Researcher: The target's chain ends in an isoleucine, a hydrophobic side chain at the very tip of the binding site. The protein is an mRNA interferase from Paenibacillus sophorae, and we start from a 92-residue minibinder.

Target: MAAILEKSEAVANKIVKKYEIWLVEMPPRMGSEQGGVRPAIIVQNAKGNIHSPTVLVAPITTSKTKANIPTHVFLSADEVGVAADSTVLAEQTLRVDRGRMRYKLVNDIPDYKKREVMRAIVIAYGVDEAI

Starting binder: SLWELLDNAKTEEGRKKFIKAFKKYVVEETKGMFGLIAFLPFLKPLLKEIRKRLEKMGDPKAAKKIKKEVKAYVLKRIEKQDKEEIAADEAQ

Predicted structure:
Amino acid sequence: MAAILEKSEAVANKIVKKYEIWLVEMPPRMGSEQGGVRPAIIVQNAKGNIHSPTVLVAPITTSKTKANIPTHVFLSADEVGVAADSTVLAEQTLRVDRGRMRYKLVNDIPDYKKREVMRAIVIAYGVDEAI
Amino acid sequence: SLWELLDNAKTEEGRKKFIKAFKKYVVEETKGMFGLIAFLPFLKPLLKEIRKRLEKMGDPKAAKKIKKEVKAYVLKRIEKQDKEEIAADEAQ
Repeated sequence: MAAILEKSEAVANKIVKKYEIWLVEMPPRMGSEQGGVRPAIIVQNAKGNIHSPTVLVAPITTSKTKANIPTHVFLSADEVGVAADSTVLAEQTLRVDRGRMRYKLVNDIPDYKKREVMRAIVIAYGVDEAI
Repeated sequence: SLWELLDNAKTEEGRKKFIKAFKKYVVEETKGMFGLIAFLPFLKPLLKEIRKRLEKMGDPKAAKKIKKEVKAYVLKRIEKQDKEEIAADEAQ
């Protein structure tokens, strides 16, 4: 049952955890930026997940992406539990208001995929190429 | 200072001194940092400065060894930070 909770209760119950996948109402976006209501993976730490008015997320797309992009992480529908094979776009990581979090789609992903997402974010922030 | 150690790191002994000091520096400077997202902006300029000095070292073999050890440690520290954040989430 995908019933939408009351607005105030839904906001109060939206505690997120790192590496969960949520349906997120993205802020207005332009060009190739991933907008609309779409899945996104939580990359914010535990203290932020409890106390911050914002959530740091990396959007997920089912659109075809070029192969071998180091900031993209493939998610197999069968392995991760998303509705369709999809890709995390770490280079488009953004901070959104907590009120934009709709509901959780996936509670957890395999550990090796968490490491791939972590690596993609490290690359997207330019740390890997800094040295 | 850390930079003086790096400038004198052409020898194996100098390299070991620098690497030890670098590890201590990273631990101390990140002790109170909250989350991977705070950690990465700290690392980026630090690593850029190390690369800049390694490029001026005039000893490509020594520079390559130092770069390899710095990269290995940095990746290890990032992975540790991420595991700690996952564990903190689960403790709630």

Modeller: All structures and binding outcomes here are computed, not measured. The binder meets the target mainly through its third and fourth helices. Each variant is compared with the template, the best design so far.

Researcher: Binder Leu47 rests against target Ala130 and that terminal Ile131, and binder Glu79 against target Met118. Should Leu47→Met with Glu79→Leu be considered a gain-of-binding variant?

Modeller: No, it is predicted to lose a great deal of binding, and no reliable complex emerges. Flexible methionine may fit the target's tail less snugly, but either swap could be responsible.

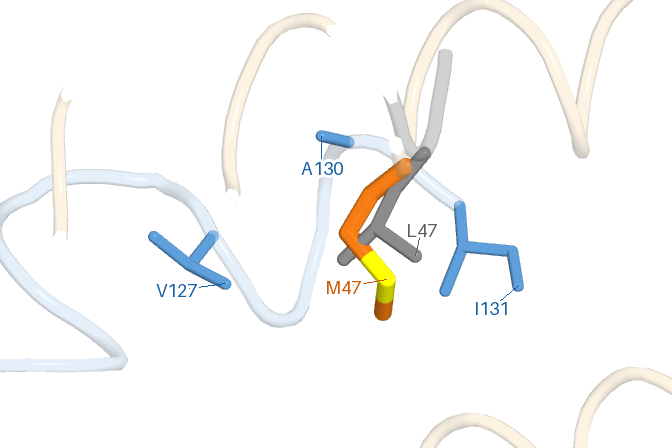
Leu47→Met near target Val127, Ala130 and Ile131, with the old side chain gray, the new one orange and target residues blue. The close-ups each come from a single predicted structure, whose polar contacts are dashed; the text goes by what most predictions agree on, which may be fewer bonds.

Researcher: Binder Lys44 lies against target Gly126, and Leu47 against the tail. Is Lys44→Gln with Leu47→Pro worth it?

Modeller: Probably not; predicted binding falls sharply, with no trustworthy pose. Proline lacks the amide hydrogen a helix needs, so it may distort the third helix.

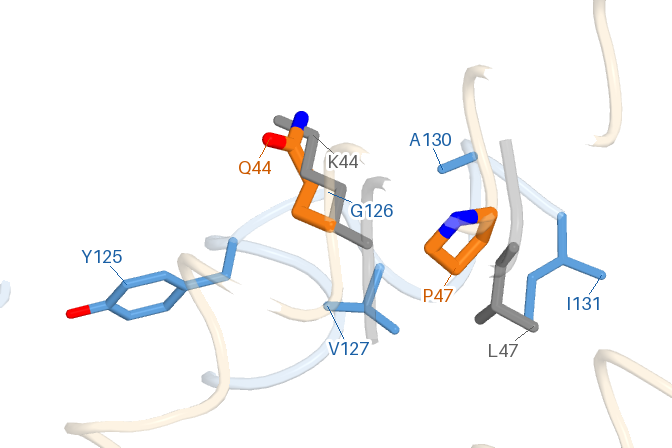
Lys44→Gln and Leu47→Pro beside target Tyr125, Gly126, Ala130 and Ile131.

Researcher: Does Lys44→Leu with Val70→Ala improve binding? The binder's lysine touches target Gly126, and its valine target Ile131.

Modeller: No, the prediction is a large regression, without a dependable placement. Alanine may leave a gap beside Ile131, though the loss of Lys44 could also matter.

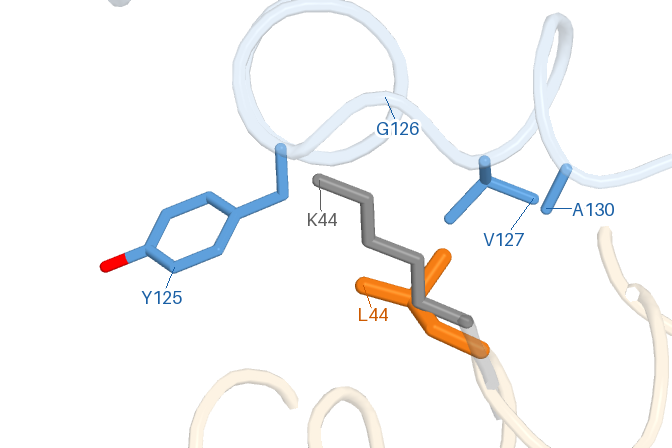
Lys44→Leu near target Tyr125, Gly126 and Val127.

Researcher: Binder Leu75 only grazes target Arg119, and binder Arg77 has no lasting contact. Do Leu75→Asp and Arg77→Gln hold the target more firmly?

Modeller: Yes, more firmly in the prediction, and this becomes the template. Asp75 forms a salt bridge with Arg119, while Gln77 stays out of contact. Giving the arginine an opposite charge is the likely benefit, although neither swap appears alone.

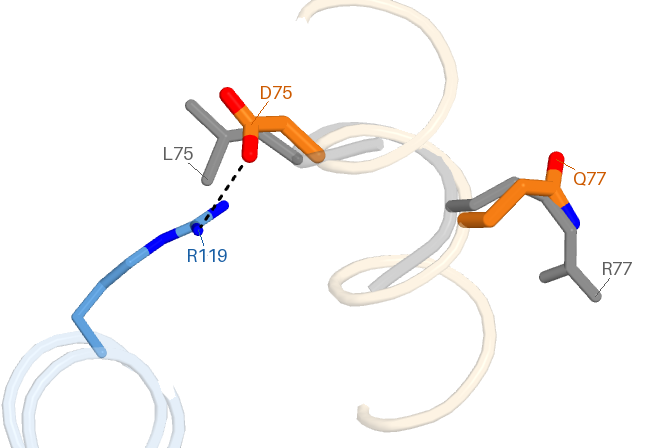
Leu75→Asp and Arg77→Gln, shown with target Arg119.

Researcher: Binder Arg51 hydrogen-bonds to the backbone of target Glu129 and touches Ile131. Binder Asp82 pairs with target Lys18, hydrogen-bonds to Tyr19 and lies against Met118. Would Arg51→Ile with Asp82→Val raise or lower binding?

Modeller: Lower it greatly, the prediction says, leaving no credible pose. Neither new side chain can form hydrogen bonds or salt bridges, so two polar anchors presumably go together.

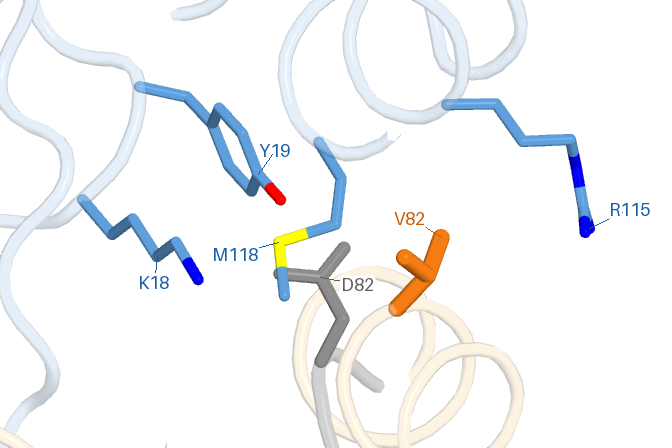
Asp82→Val among target Lys18, Tyr19, Arg115 and Met118.

Researcher: Binder Phe34, in a loop, touches target Asn45 and Lys47, with a backbone hydrogen bond to Asn45. Binder Glu79 touches Met118. If we make Phe34→Lys and Glu79→Val, do we lose affinity?

Modeller: Yes, predicted affinity drops steeply, and the binder's placement becomes uncertain. A lysine beside target Lys47 may be repelled, but this pair alone cannot settle the cause.

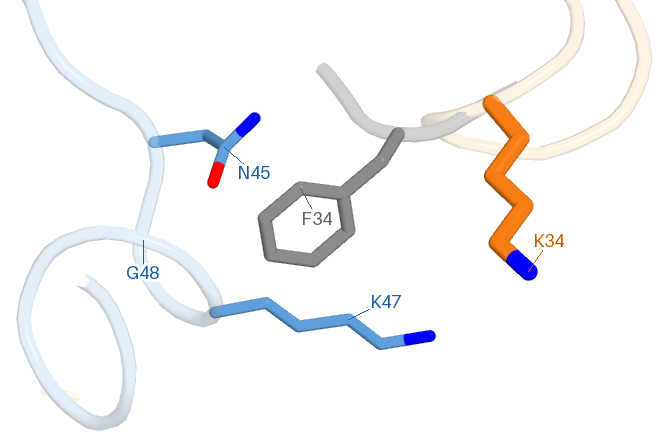
Phe34→Lys near target Asn45 and Lys47, with the variant laid onto the earlier pose.

Researcher: Binder Asp75 and Asp82 form salt bridges with target Arg119 and Lys18, respectively. Is Asp75→Glu with Asp82→Asn a gain-of-binding variant?

Modeller: No, a large loss is predicted. Glu75 finds no stable partner. Asn82 hydrogen-bonds to Lys18 and Tyr19 but carries no charge. Binder Ile37 and Ile86 gain some packing, while Phe34 and Asp89 each lose a hydrogen bond. Even conservative swaps can remove salt bridges, apparently through length at 75 and charge at 82.

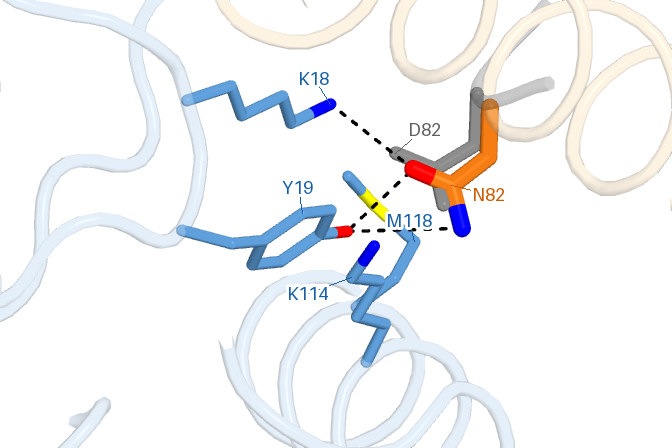
Asp82→Asn with target Lys18, Tyr19, Lys114 and Met118.

Researcher: Binder Ile37 sits against target Leu56, and binder Glu85 touches Asn45 and pairs with Lys18. Are Ile37→Leu and Glu85→Lys worth making?

Modeller: Probably not; modelled binding is far weaker, with no convincing complex. Reversing the charge beside Lys18 is the likelier culprit, though leucine's different branching may contribute.

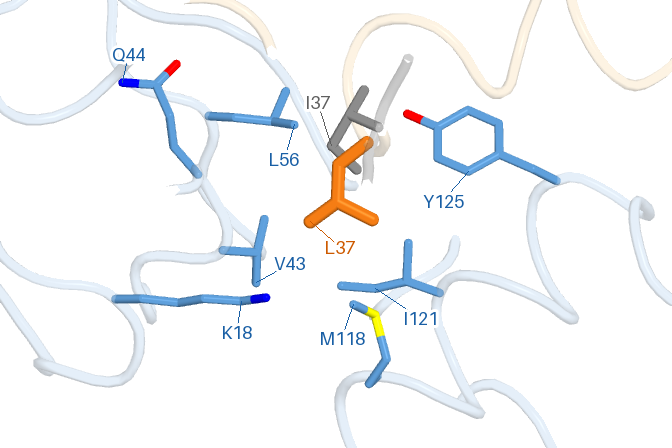
Ile37→Leu near target Leu56, Met118, Ile121 and Tyr125.

Researcher: Binder Pro45 has no regular contact with the target, and Glu79 touches Met118. Does Pro45→Lys with Glu79→Val represent an improvement?

Modeller: Yes, a predicted improvement, and both swaps enter the template. Val79 still meets Met118, and Lys45 makes no lasting contact. Binder Lys44 gains a hydrogen bond to the backbone of target Tyr125, although Asp75 now lies near the like-charged target Asp128. Removing proline may regularize the third helix. Val79 is evidently tolerated here, which casts suspicion on Lys34 in the earlier pairing.

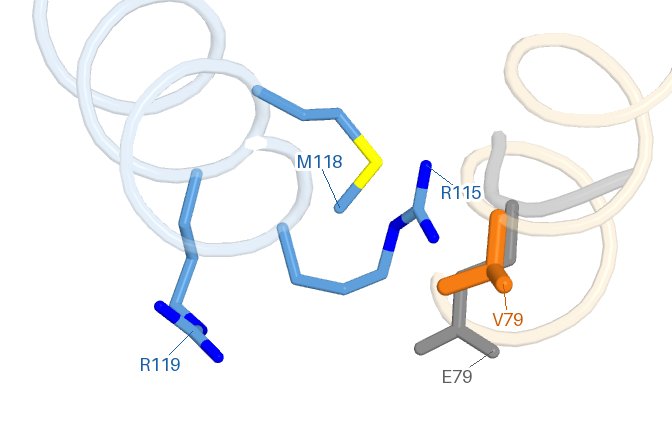
Glu79→Val beside target Arg115, Met118 and Arg119.

Researcher: Binder Leu47 touches target Ala130 and Ile131, and binder Gln92 touches Ile50. Do Leu47→Lys and Gln92→Asn leave the target more firmly bound?

Modeller: No, less firmly, as modelled. Lys47 of the binder reaches Ile131 and hydrogen-bonds to the Val127 backbone, but leaves Ala130. The shorter Asn92 only brushes target Gly48. Amid other shifts, binder Lys44 loses its backbone hydrogen bond and Lys48 its contact with Ala130. The new bond apparently does not make up for these losses.

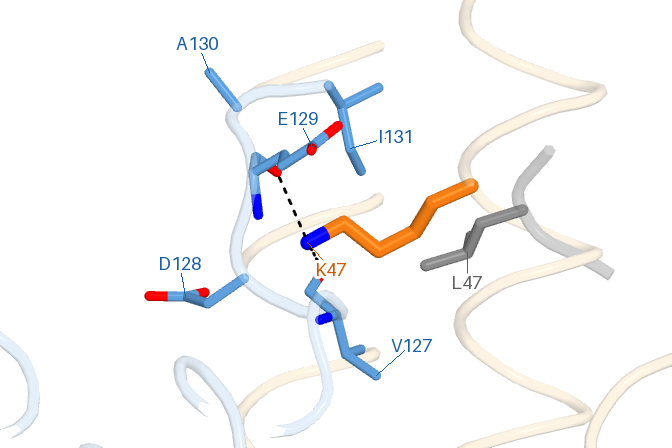
Leu47→Lys along the target's tail, Val127 to Ile131.

Researcher: Binder Lys67 lies against target Ile131, while Lys71 has no consistent contact in this template. Would Lys67→Pro with Lys71→His raise or lower binding?

Modeller: Lower it by a wide margin in the prediction, and no pose is reliable. Proline probably disrupts the fourth helix where it meets Ile131; the histidine's share is unknown.

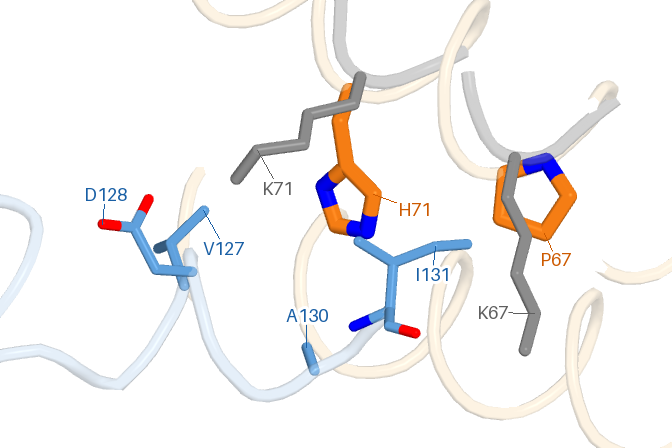
Lys67→Pro and Lys71→His near target Asp128, Ala130 and Ile131, with the variant laid onto the earlier pose.

Researcher: Binder Phe34 touches target Lys47 and has its backbone bond to Asn45, and binder Pro41 touches Tyr125. Do Phe34→Glu and Pro41→Lys cost affinity?

Modeller: No, predicted affinity rises, and the template takes both. Glu34 stays against Lys47 but loses the Asn45 bond, and Lys41 keeps the Tyr125 contact. The contacts don't explain the gain. An acid may suit the nearby lysine, though no salt bridge appears, or losing another proline may steady the helix.

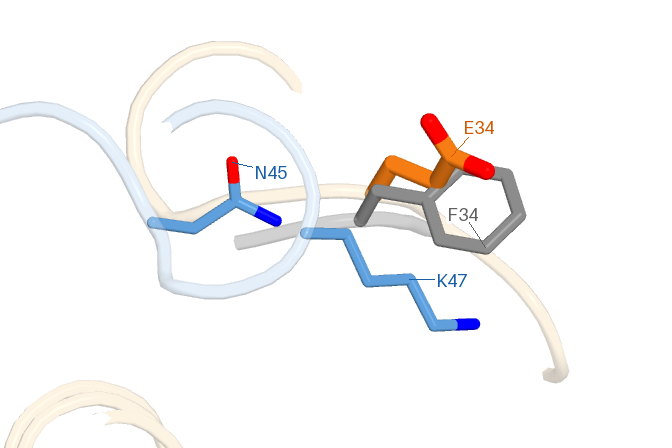
Phe34→Glu beside target Asn45 and Lys47.

Researcher: Binder Leu40 nestles among target Ile121, Val122, Tyr125 and Val127. Binder Glu85 pairs with Lys18 and touches Asn45. Should Leu40→Met with Glu85→Gln count as a gain?

Modeller: No, it is predicted to lose binding. Met40 keeps the same neighbours, whereas Gln85 merely touches Lys18, without the salt bridge or the Asn45 contact. The missing charge is the more plausible cause.

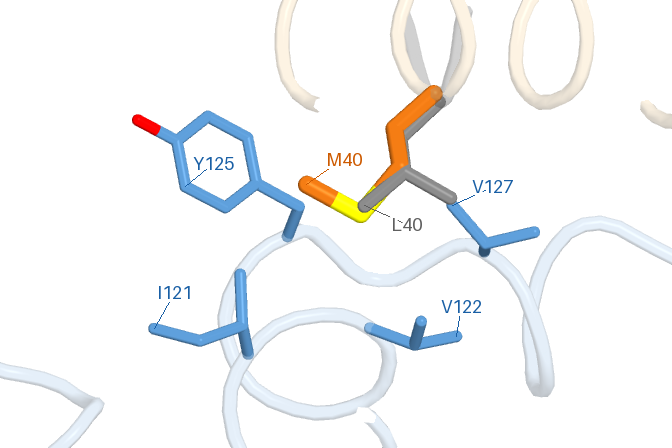
Leu40→Met among target Ile121, Val122, Tyr125 and Val127.

Researcher: Binder Lys48 touches target Ala130, and binder Ala63 has no steady partner. Is Lys48→Gln with Ala63→Glu worth it?

Modeller: Not for binding; little change is expected, so the template stays. Gln48 still touches Ala130 and Glu63 remains out of contact, suggesting that this contact needs no positive charge.

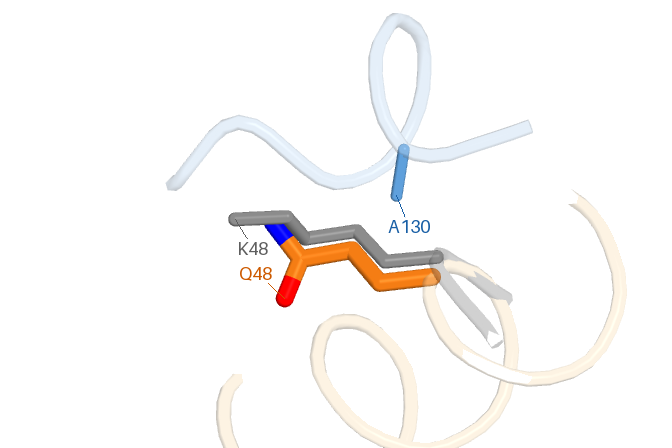
Lys48→Gln next to target Ala130.

Researcher: In this template, binder Asp82 pairs with target Arg115 as well as Lys18, and Glu85 also pairs with Lys18. Does Asp82→Trp with Glu85→Tyr improve binding?

Modeller: No, a severe regression is predicted, with no dependable complex. The bulky rings remove both charges facing this basic patch and may crowd it too.

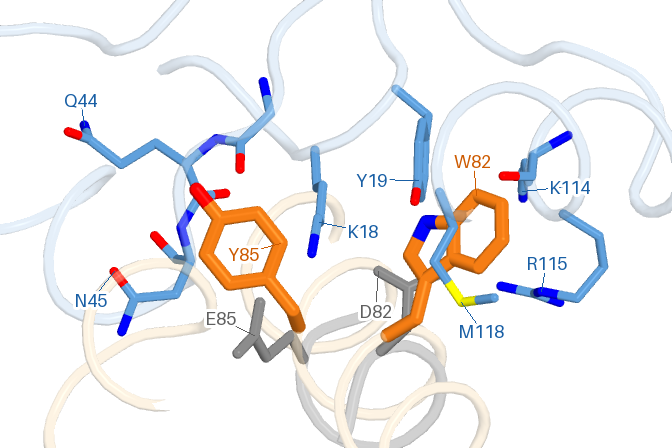
Asp82→Trp and Glu85→Tyr near target Lys18, Tyr19, Asn45 and Arg115, with the variant laid onto the earlier pose.

Researcher: Binder Lys71 now touches target Ile131, and Asp82 has its salt bridges and Tyr19 hydrogen bond. Do Lys71→Ile and Asp82→Val bind the target more firmly?

Modeller: No, much less firmly in the prediction. Ile71 keeps the Ile131 contact, but Val82 only rests against target Lys114 and Arg115. Binder Arg51 also loses its bond to Glu129. Every variant replacing Asp82 fares much worse, suggesting a key anchor, although each carries a second swap.

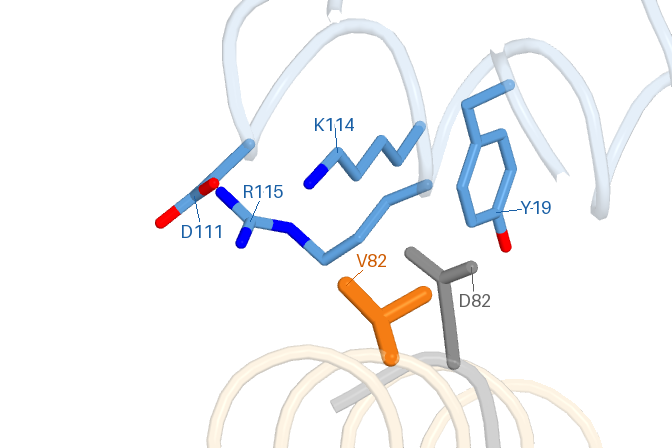
Asp82→Val near target Tyr19, Lys114 and Arg115, with the old binder laid onto the new pose.

Researcher: Binder Arg51 hydrogen-bonds to the backbones of target Glu129 and Ala130, and binder Ile78 lies on Met118 and Val122. Would Arg51→Val with Ile78→Leu raise or lower binding?

Modeller: Lower it substantially, by the prediction. Val51 touches Ile131 but loses the hydrogen bonds, and both Leu78 and Val79 lose touch with Met118. Binder Lys71 gains a salt bridge with target Asp128 but comes close to the like-charged Arg119. The grip probably loosens on both the tail and the adjoining helix.

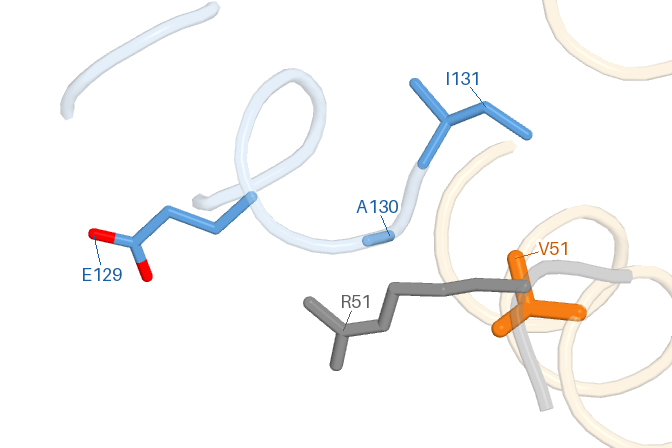
Arg51→Val beside target Glu129, Ala130 and Ile131.

Researcher: Which design is best overall, and what does this target want?

Modeller: The best carries Phe34→Glu, Pro41→Lys, Pro45→Lys, Leu75→Asp, Arg77→Gln and Glu79→Val. It is predicted to bind far better than the start, with a confidently modelled interface.

Final binder: SLWELLDNAKTEEGRKKFIKAFKKYVVEETKGMEGLIAFLKFLKKLLKEIRKRLEKMGDPKAAKKIKKEVKAYVDKQIVKQDKEEIAADEAQ

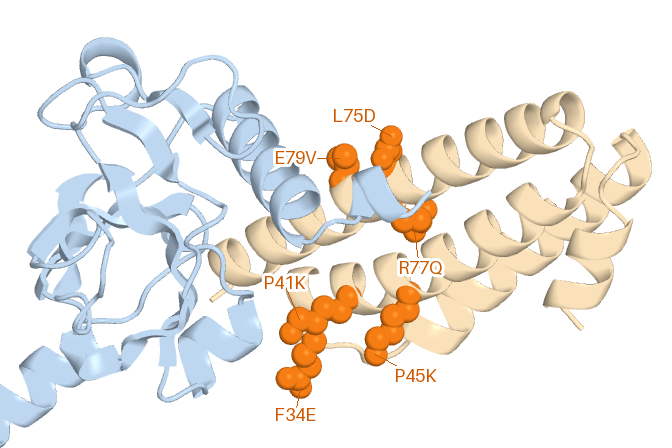
The whole final complex, with the target pale blue, the binder pale orange and side chains that differ from the start as orange spheres.

Modeller: The predictions favor acids facing the target's basic residues: binder Asp82 for Lys18 and Arg115, Glu85 for Lys18, and the short Asp75 for Arg119. They favor keeping hydrophobic binder Ile37, Leu40 and Ile78 against the surface formed by target Leu56, Met118, Val122 and Tyr125. At the tail, they favor binder Leu47 and Val70 around Ile131, with Arg51 hydrogen-bonding to the nearby backbone. Binder positions 48 and 63 look more forgiving.

Since swaps come in pairs, individual credit remains an inference. Still, the predictions argue against prolines in the two contacting helices, a positive charge at binder 34 or 85, and trading Arg51, Asp82 or Glu85 for an uncharged side chain.